The starting design is a nanobody (VHH) that settles into no well-defined position when modeled with its target, a winged helix-turn-helix domain-containing protein from Thermoplasmata. Both the structures and the binding outcomes described here come from computation, not from measurement.

Target sequence: MKKKGKTFVLGNTNLTEEVGTNAGKIWKTLNIWGELDLPNLAKLADLNDKELFTALGWLAREDKVESDPSLRKWRLK

Starting nanobody: QVQLVESGGGSVQPGGSLRLSCVVSGYTGSIRKMGWFRQVPGKGLEWVSGINVRDGSTYYADSVKGRFTISQDNAKNTVYLQMNSLKPEDTAMYYCAAKASYYGYWSSTMYWGKGTQVTVSS

Backbone model:
Amino acid sequence: MKKKGKTFVLGNTNLTEEVGTNAGKIWKTLNIWGELDLPNLAKLADLNDKELFTALGWLAREDKVESDPSLRKWRLK
Amino acid sequence: QVQLVESGGGSVQPGGSLRLSCVVSGYTGSIRKMGWFRQVPGKGLEWVSGINVRDGSTYYADSVKGRFTISQDNAKNTVYLQMNSLKPEDTAMYYCAAKASYYGYWSSTMYWGKGTQVTVSS
């Protein structure tokens, strides 16, 4: 249930769909710009930290991204 | 180090046109890609257009495709955004960005301009 001000509306939350959508934003951003560090990737994909890292995990599980050893810069495979 | 300076913003009525310029100075030989982003106060950054400065390939967000054209003049170290058929929803601060890549693994760096305001209103 999502809260809007002083009223409650029945919400439909789908974590898989949200993470998948955010992963798509990251994929598109990296496809256009190539390798980016985390601050710029978050900015260009318009994602906060939680959205960014969950979606990067999604892409990493699908073996679509790689990172430098310090996990600060990311690019498509 | 690279510096980016945008210009060409201003006020225009709907249906009008503006041409933004982004002049690049400093060590420009490492730049691979450039592009334009825009931001309305209180909203996130929206990508608008990009250009691969090496091969000339251009890219556009769906919201501007057919109305905006990105181009470059390498002799002047300048990238342009021609904005036609402007709409009130195009009102934003427009930022130029450049991605430089140096030799070596994981060497890419982003540079940003300070922005130029575009206002589209009756």

Residues are numbered sequentially along each chain, not by an antibody scheme. Each variant is built on and compared with the incumbent, the best design up to that point. Replacements are always in the binder.

## Variant 1: A97L/Y105R

Both replacements lie in CDR3, where A97 and Y105 have no contacts that can be assigned without a settled pose. The variant outperforms the starting design in silico and becomes the incumbent. A pose emerges, with L97 grazing target W33 and L44, and R105 forming a salt bridge to target E66 despite the like charge of target R75 nearby. Added hydrophobic bulk, the charge pair or both may anchor the loop.

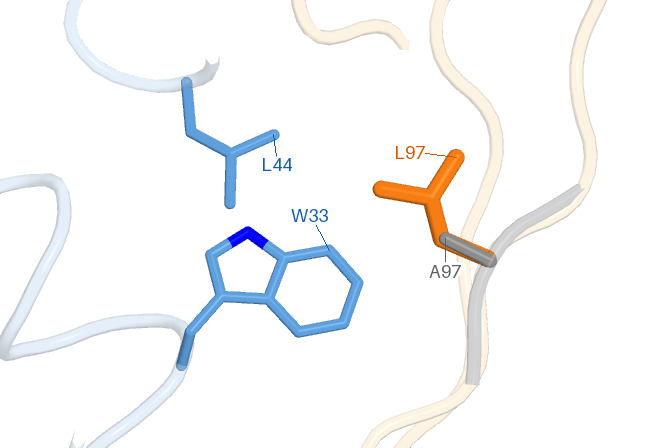
A97L beside target W33 and L44, with the old side chain gray, the new one orange and target residues blue. Throughout, dashed lines are the polar contacts of just the one model drawn; the description keeps to bonds found in a majority of the models.

## Variant 2: K33F/G35L

In CDR1, K33 hydrogen-bonds to the backbone of target I32 and rests against target W33, which G35 only brushes. Predicted binding is much weaker, and the incumbent stays. The model no longer places the binder reliably. Phenylalanine lacks a side-chain hydrogen-bond donor and leucine needs more room than glycine, so either could disturb the fit.

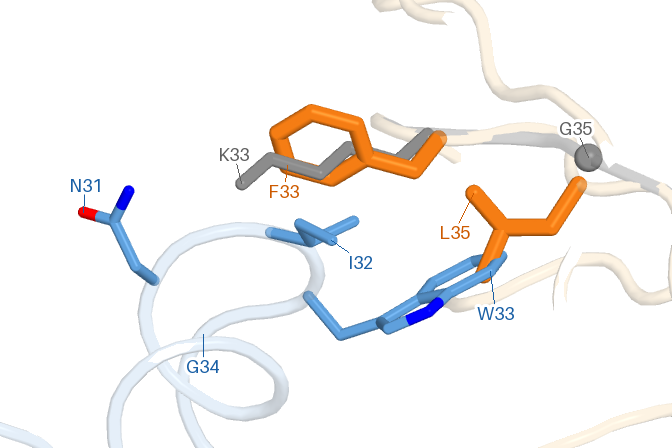
K33F/G35L overlaid on the incumbent's pose, with target N31, I32, W33 and G34.

## Variant 3: K33S

Here K33 changes alone, trading the long side chain that contacts target I32 and W33 for a short hydroxyl-bearing one. The replacement is predicted to be strongly deleterious and is dropped. No dependable pose remains, suggesting that this particular incumbent relies on the reach or charge of the lysine.

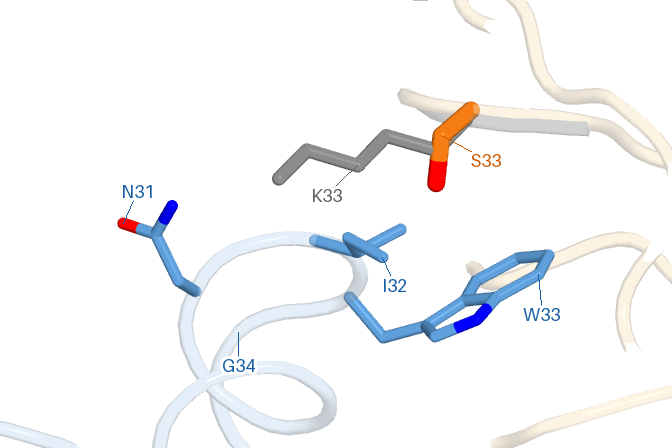
K33S overlaid on the incumbent's pose, with target N31, I32, W33 and G34.

## Variant 4: K33R/S107D

K33, which contacts target I32 and W33, becomes arginine, while CDR3 residue S107, whose backbone hydrogen-bonds to target E35, becomes aspartate. The variant underperforms in silico and is set aside. R33 and D107 preserve all these contacts, so lost interactions do not explain the result. Repulsion between the new aspartate and target E35 is one possibility.

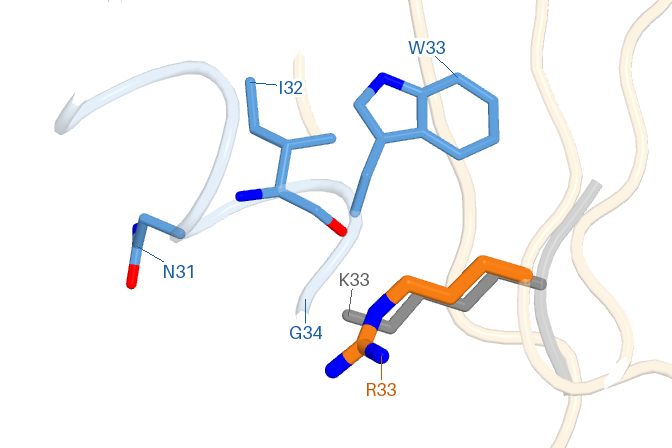
K33R among target N31, I32, W33 and G34.

## Variant 5: W106F/S108E

W106 in CDR3 lies across target E35, E66, S67, D68, K73, W74 and R75, a patch of loops and strands, and its backbone hydrogen-bonds to K73. Binder S108 presses on target E35 and makes backbone hydrogen bonds to it and to K73. This variant is expected to be a weaker binder and is not kept. Its placement becomes uncertain, perhaps because phenylalanine covers less surface or because glutamate repels target E35.

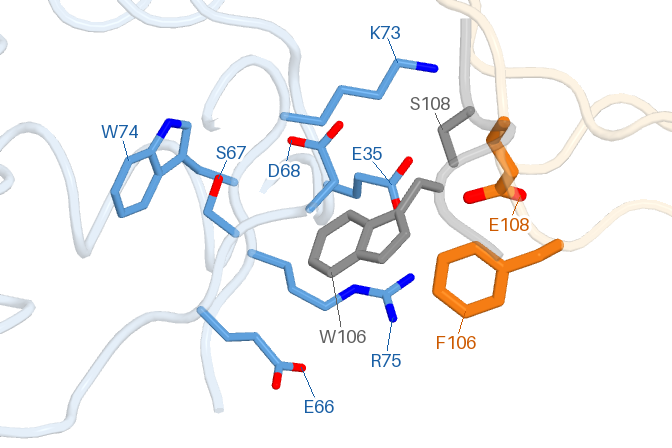
W106F/S108E overlaid on the incumbent's pose, with target E35, E66, S67, D68, K73, W74 and R75.

## Variant 6: W106D

W106, spread over that same patch, now changes alone to a small acid. The variant is predicted to bind more weakly, leaving the incumbent in place. It finds no consistent pose. Aspartate probably cannot replace the broad face of the indole ring, and it adds negative charge where the target already has E35, E66 and D68.

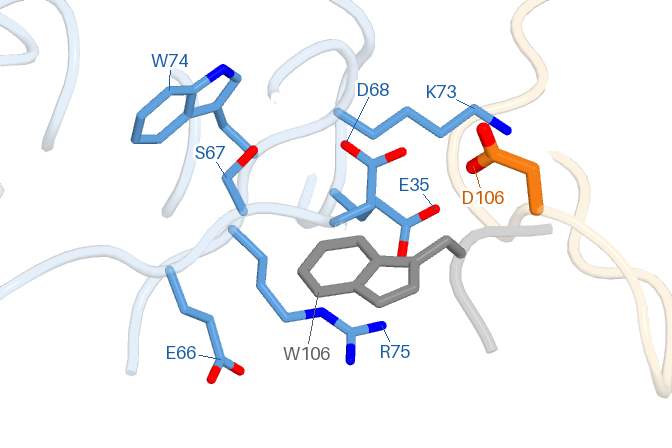
W106D overlaid on the incumbent's pose, with target E35, E66, S67, D68, K73, W74 and R75.

## Variant 7: L97F/K99D

L97 lightly touches target W33 and L44, while nearby K99 in CDR3 lies against target W33 and E35 and hydrogen-bonds to their backbones. The pair of replacements is predicted to be deleterious and is discarded. With no settled pose, the cause is open: phenylalanine may crowd the site, or aspartate may sit badly beside target E35.

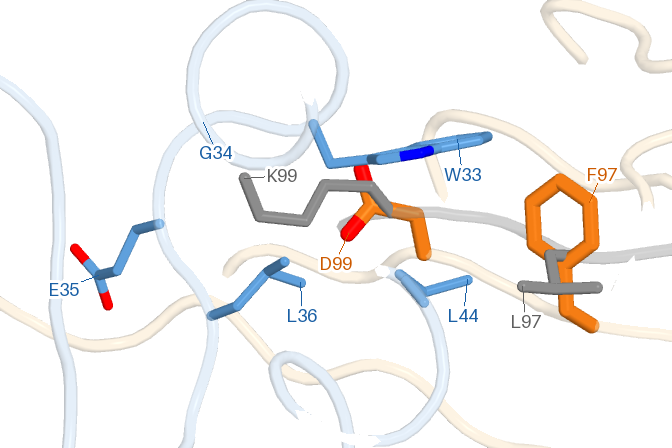
L97F/K99D with target W33, G34, E35, L36 and L44.

## Variant 8: K33A/G35I

This variant shortens K33, which contacts target I32 and W33, and enlarges G35, at the edge of target W33. It underperforms by a wide margin in silico, so the incumbent holds. The binder loses its defined position. Shortening K33 is already costly alone in this background, so the isoleucine's share cannot be judged.

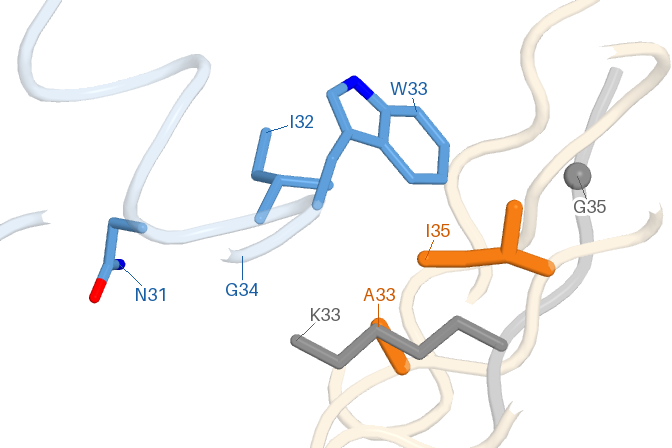
K33A/G35I with target N31, I32, W33 and G34.

## Variant 9: R105Y/S107L

R105, salt-bridged to target E66 and close to target R75, returns to tyrosine, and S107, with its backbone bond to target E35, becomes leucine. Predicted binding is weaker, and neither replacement is retained. The pose becomes unreliable. This fits a role for the salt bridge, although the bulkier leucine could equally be responsible.

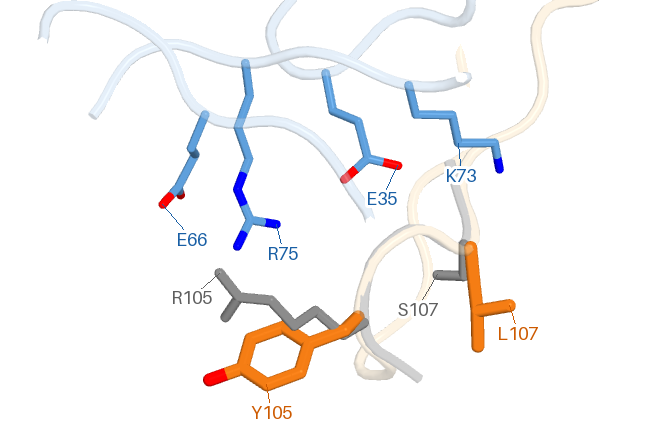
R105Y/S107L with target E35, E66, K73 and R75.

## Variant 10: G35Y

G35, in marginal contact with target W33, alone becomes a large aromatic residue. The variant is expected to be a much weaker binder and is dropped. No clear pose survives. Together with the leucine and isoleucine variants, this suggests that glycine's lack of a side chain leaves room needed by target W33 or by neighboring binder residues.

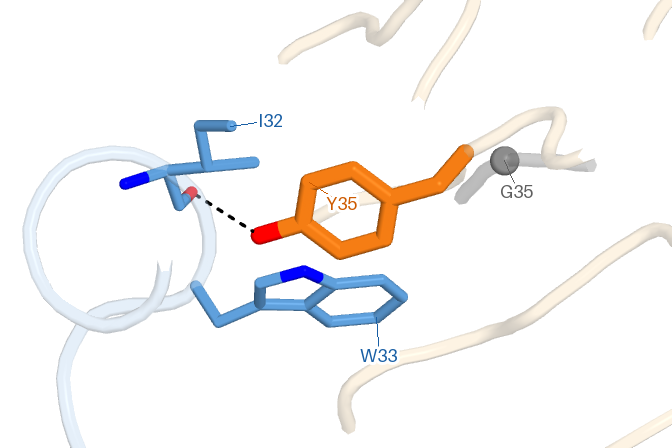
G35Y beside target I32 and W33.

## Variant 11: K99I

K99 packs against target W33 and E35 and hydrogen-bonds to both backbones, bonds that an isoleucine side chain cannot make. The variant is predicted to bind much more tightly and becomes the incumbent. I99 contacts only target W33, but the interface adjusts around it. Binder W47 gains contact with target K28, binder Y59 with target I32 and binder M110 with target L44. Meanwhile M110 leaves target W33, and binder W112 loses a hydrogen bond to target N40. A compact hydrocarbon probably suits the tryptophan better than a flexible lysine, whose charge is costly to bury.

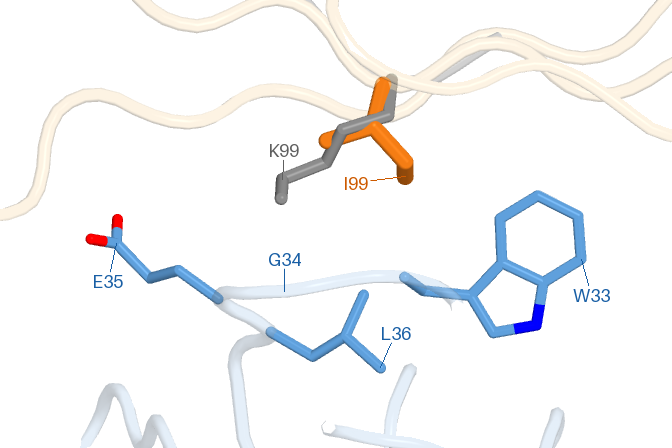
K99I with target W33, G34, E35 and L36.

## Variant 12: S108W/M110S

In CDR3, S108 now hydrogen-bonds to target E35 through both backbone and side chain, and to target K73 through its backbone. M110 rests on the target helix at N40 and L44. Predicted binding is far weaker, and the incumbent is unchanged. The model cannot settle on a pose. Tryptophan may overfill a snug polar site, while serine likely gives up the methionine's packing.

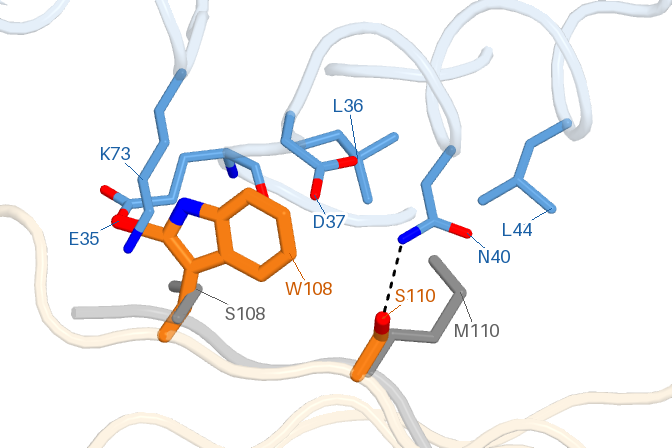
S108W/M110S with target E35, L36, D37, N40, L44 and K73.

## Variant 13: Y59F

Y59 in CDR2 leans on target I32, and this replacement removes only its hydroxyl. The change is predicted to be neutral and is not carried forward. F59 keeps the contact, and binder S108 adds a hydrogen bond to the backbone of target E35. The ring appears to do the useful work here.

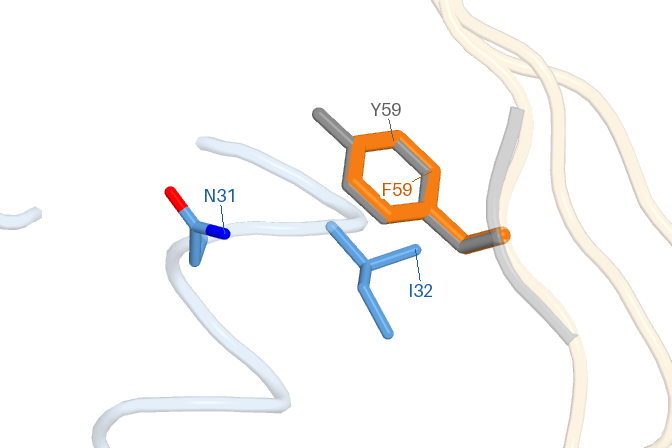
Y59F beside target N31 and I32.

## Variant 14: W106M/S108H

These replacements alter W106, which spans the target patch from E35 to R75, and S108, hydrogen-bonded to target E35 and K73. The variant greatly underperforms in silico and is set aside. Its position on the target is undefined. Methionine lacks a broad flat face and histidine is bulkier than serine, and either could loosen this stretch of CDR3.

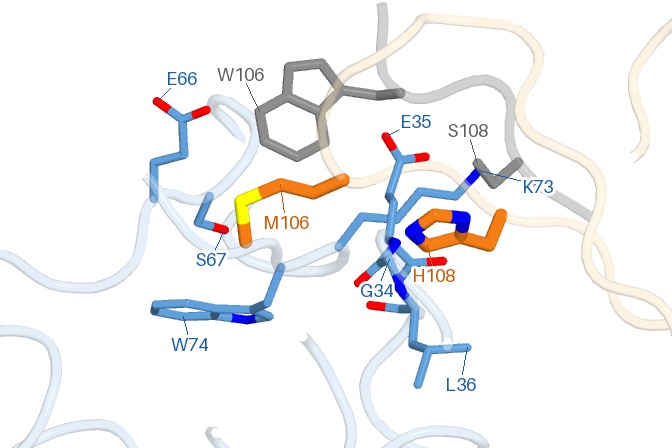
W106M/S108H overlaid on the incumbent's pose, with target G34, E35, L36, E66, S67, K73 and W74.

## Variant 15: G35L/L97N

Both positions border target W33, which G35 skims and L97 now packs against. The combination is predicted to be highly deleterious and is discarded. No reliable pose is found. Bulk at binder position 35 again accompanies a large predicted loss, though a polar asparagine against the tryptophan may also contribute.

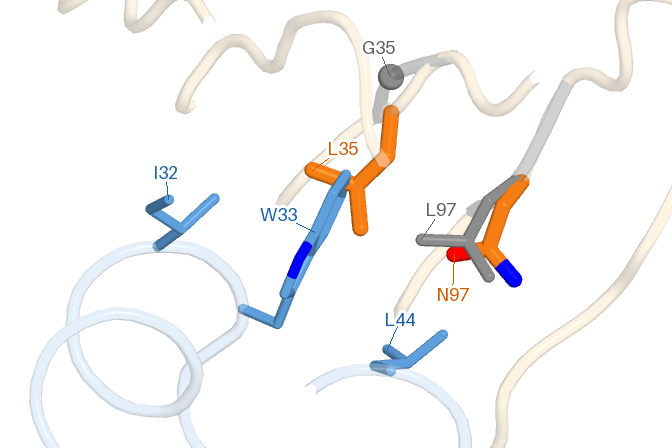
G35L/L97N overlaid on the incumbent's pose, with target I32, W33 and L44.

## Variant 16: K33S/S101T

K33 still bonds to the backbone of target I32 and lies against target W33, whereas S101 in CDR3 has no persistent target contact. Predicted binding is stronger, and the variant becomes the incumbent. S33 makes both of the lysine's contacts, and T101 remains without a steady partner. Binder R32 and S108 gain hydrogen bonds to the backbones of target I32 and E35, respectively, while binder W47 loses contact with target W33.

The same K33S is strongly deleterious in the prediction for variant 3. The backgrounds differ by K99I and S101T, so I99 may secure the pose enough for serine to serve, or T101 may help shape the loop. Neither new replacement can be credited alone.

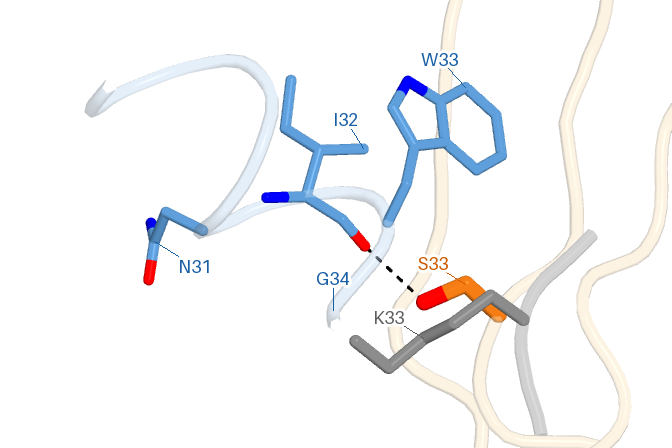
K33S among target N31, I32, W33 and G34.

## Variant 17: W106Y

W106 retains its broad contact with the target's loops and strands and its backbone bond to target K73, and here becomes a smaller aromatic. The variant is predicted to bind far more weakly and is not kept. The pose shifts, leaving Y106 with no lasting contact. Binder R32 and S107 lose their hydrogen bonds to target I32 and E35, and binder R105 moves away from target R75. The full size and shape of the indole seem to matter, beyond aromatic character alone.

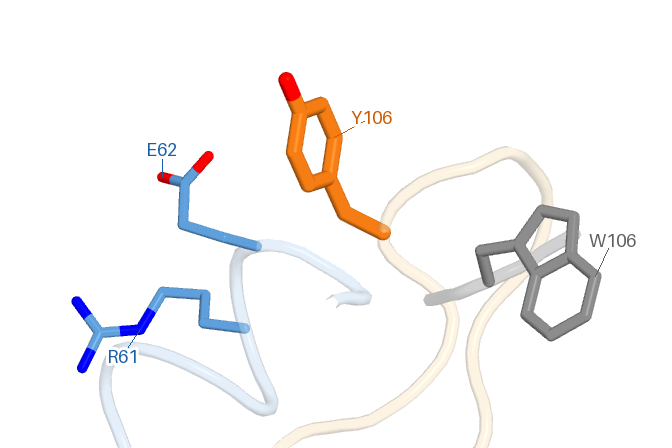
W106Y, with the incumbent overlaid on the variant's pose and target R61 and E62 drawn.

## Variant 18: I99V/S108G

Two side chains shrink: I99, which rests on target W33, and S108, which hydrogen-bonds to target E35 and K73. This is expected to be a much weaker binder, so the incumbent stands. V99 still meets target W33 and also reaches L36, but G108 only grazes target E35 and K73. Binder R32 gains packing on target W33 and G34, and binder R105 leaves target R75. The lost serine hydrogen bonds are the likelier cause, though valine is not tested alone.

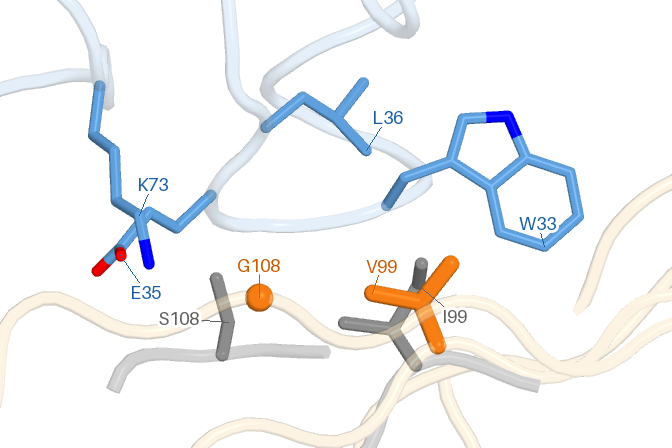
I99V/S108G with target W33, E35, L36 and K73.

## What the target wants

The best design overall is variant 16, carrying K33S/A97L/K99I/S101T/Y105R. It far outperforms the starting design in silico and has a well-defined modeled interface.

Final nanobody: QVQLVESGGGSVQPGGSLRLSCVVSGYTGSIRSMGWFRQVPGKGLEWVSGINVRDGSTYYADSVKGRFTISQDNAKNTVYLQMNSLKPEDTAMYYCLAIATYYGRWSSTMYWGKGTQVTVSS

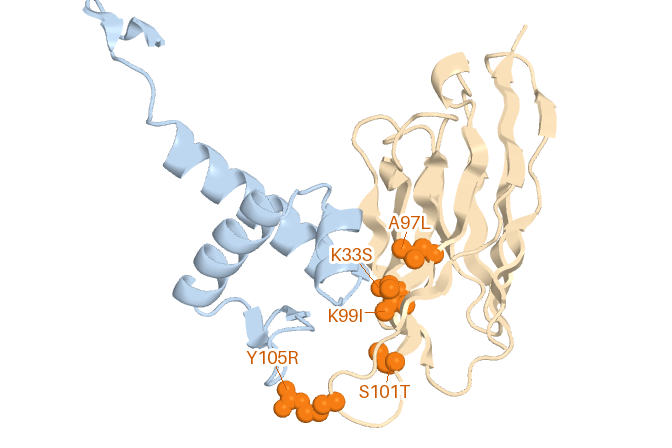
The final complex, with the target pale blue, the binder pale orange and side chains that differ from the start as orange spheres.

The predictions favor a hydrophobic surround for the target's helical residues I32, W33 and L44. Binder L97 and I99 meet W33, and binder Y59 offers I32 a ring, for which phenylalanine also serves. Framework residues F37, L45, W47 and W112, together with M110, extend the packing over the target helices. Binder R32 and S33 supply hydrogen bonds to the target backbone at N31 and I32, although serine at 33 is favored only alongside I99 and T101.

At the target's loops and strands, the predictions favor tryptophan at binder position 106, followed by S107 and S108 to hydrogen-bond with target E35, with S108 also reaching target K73. R105 is retained, but its early salt bridge to target E66 is absent from the final model, so its role is less certain.

The predictions argue against bulk at binder position 35 and against smaller substitutes for W106. On the weaker evidence of paired replacements, they also disfavor acids near target E35, phenylalanine or asparagine at binder position 97, and either enlarging or removing the side chain of S108.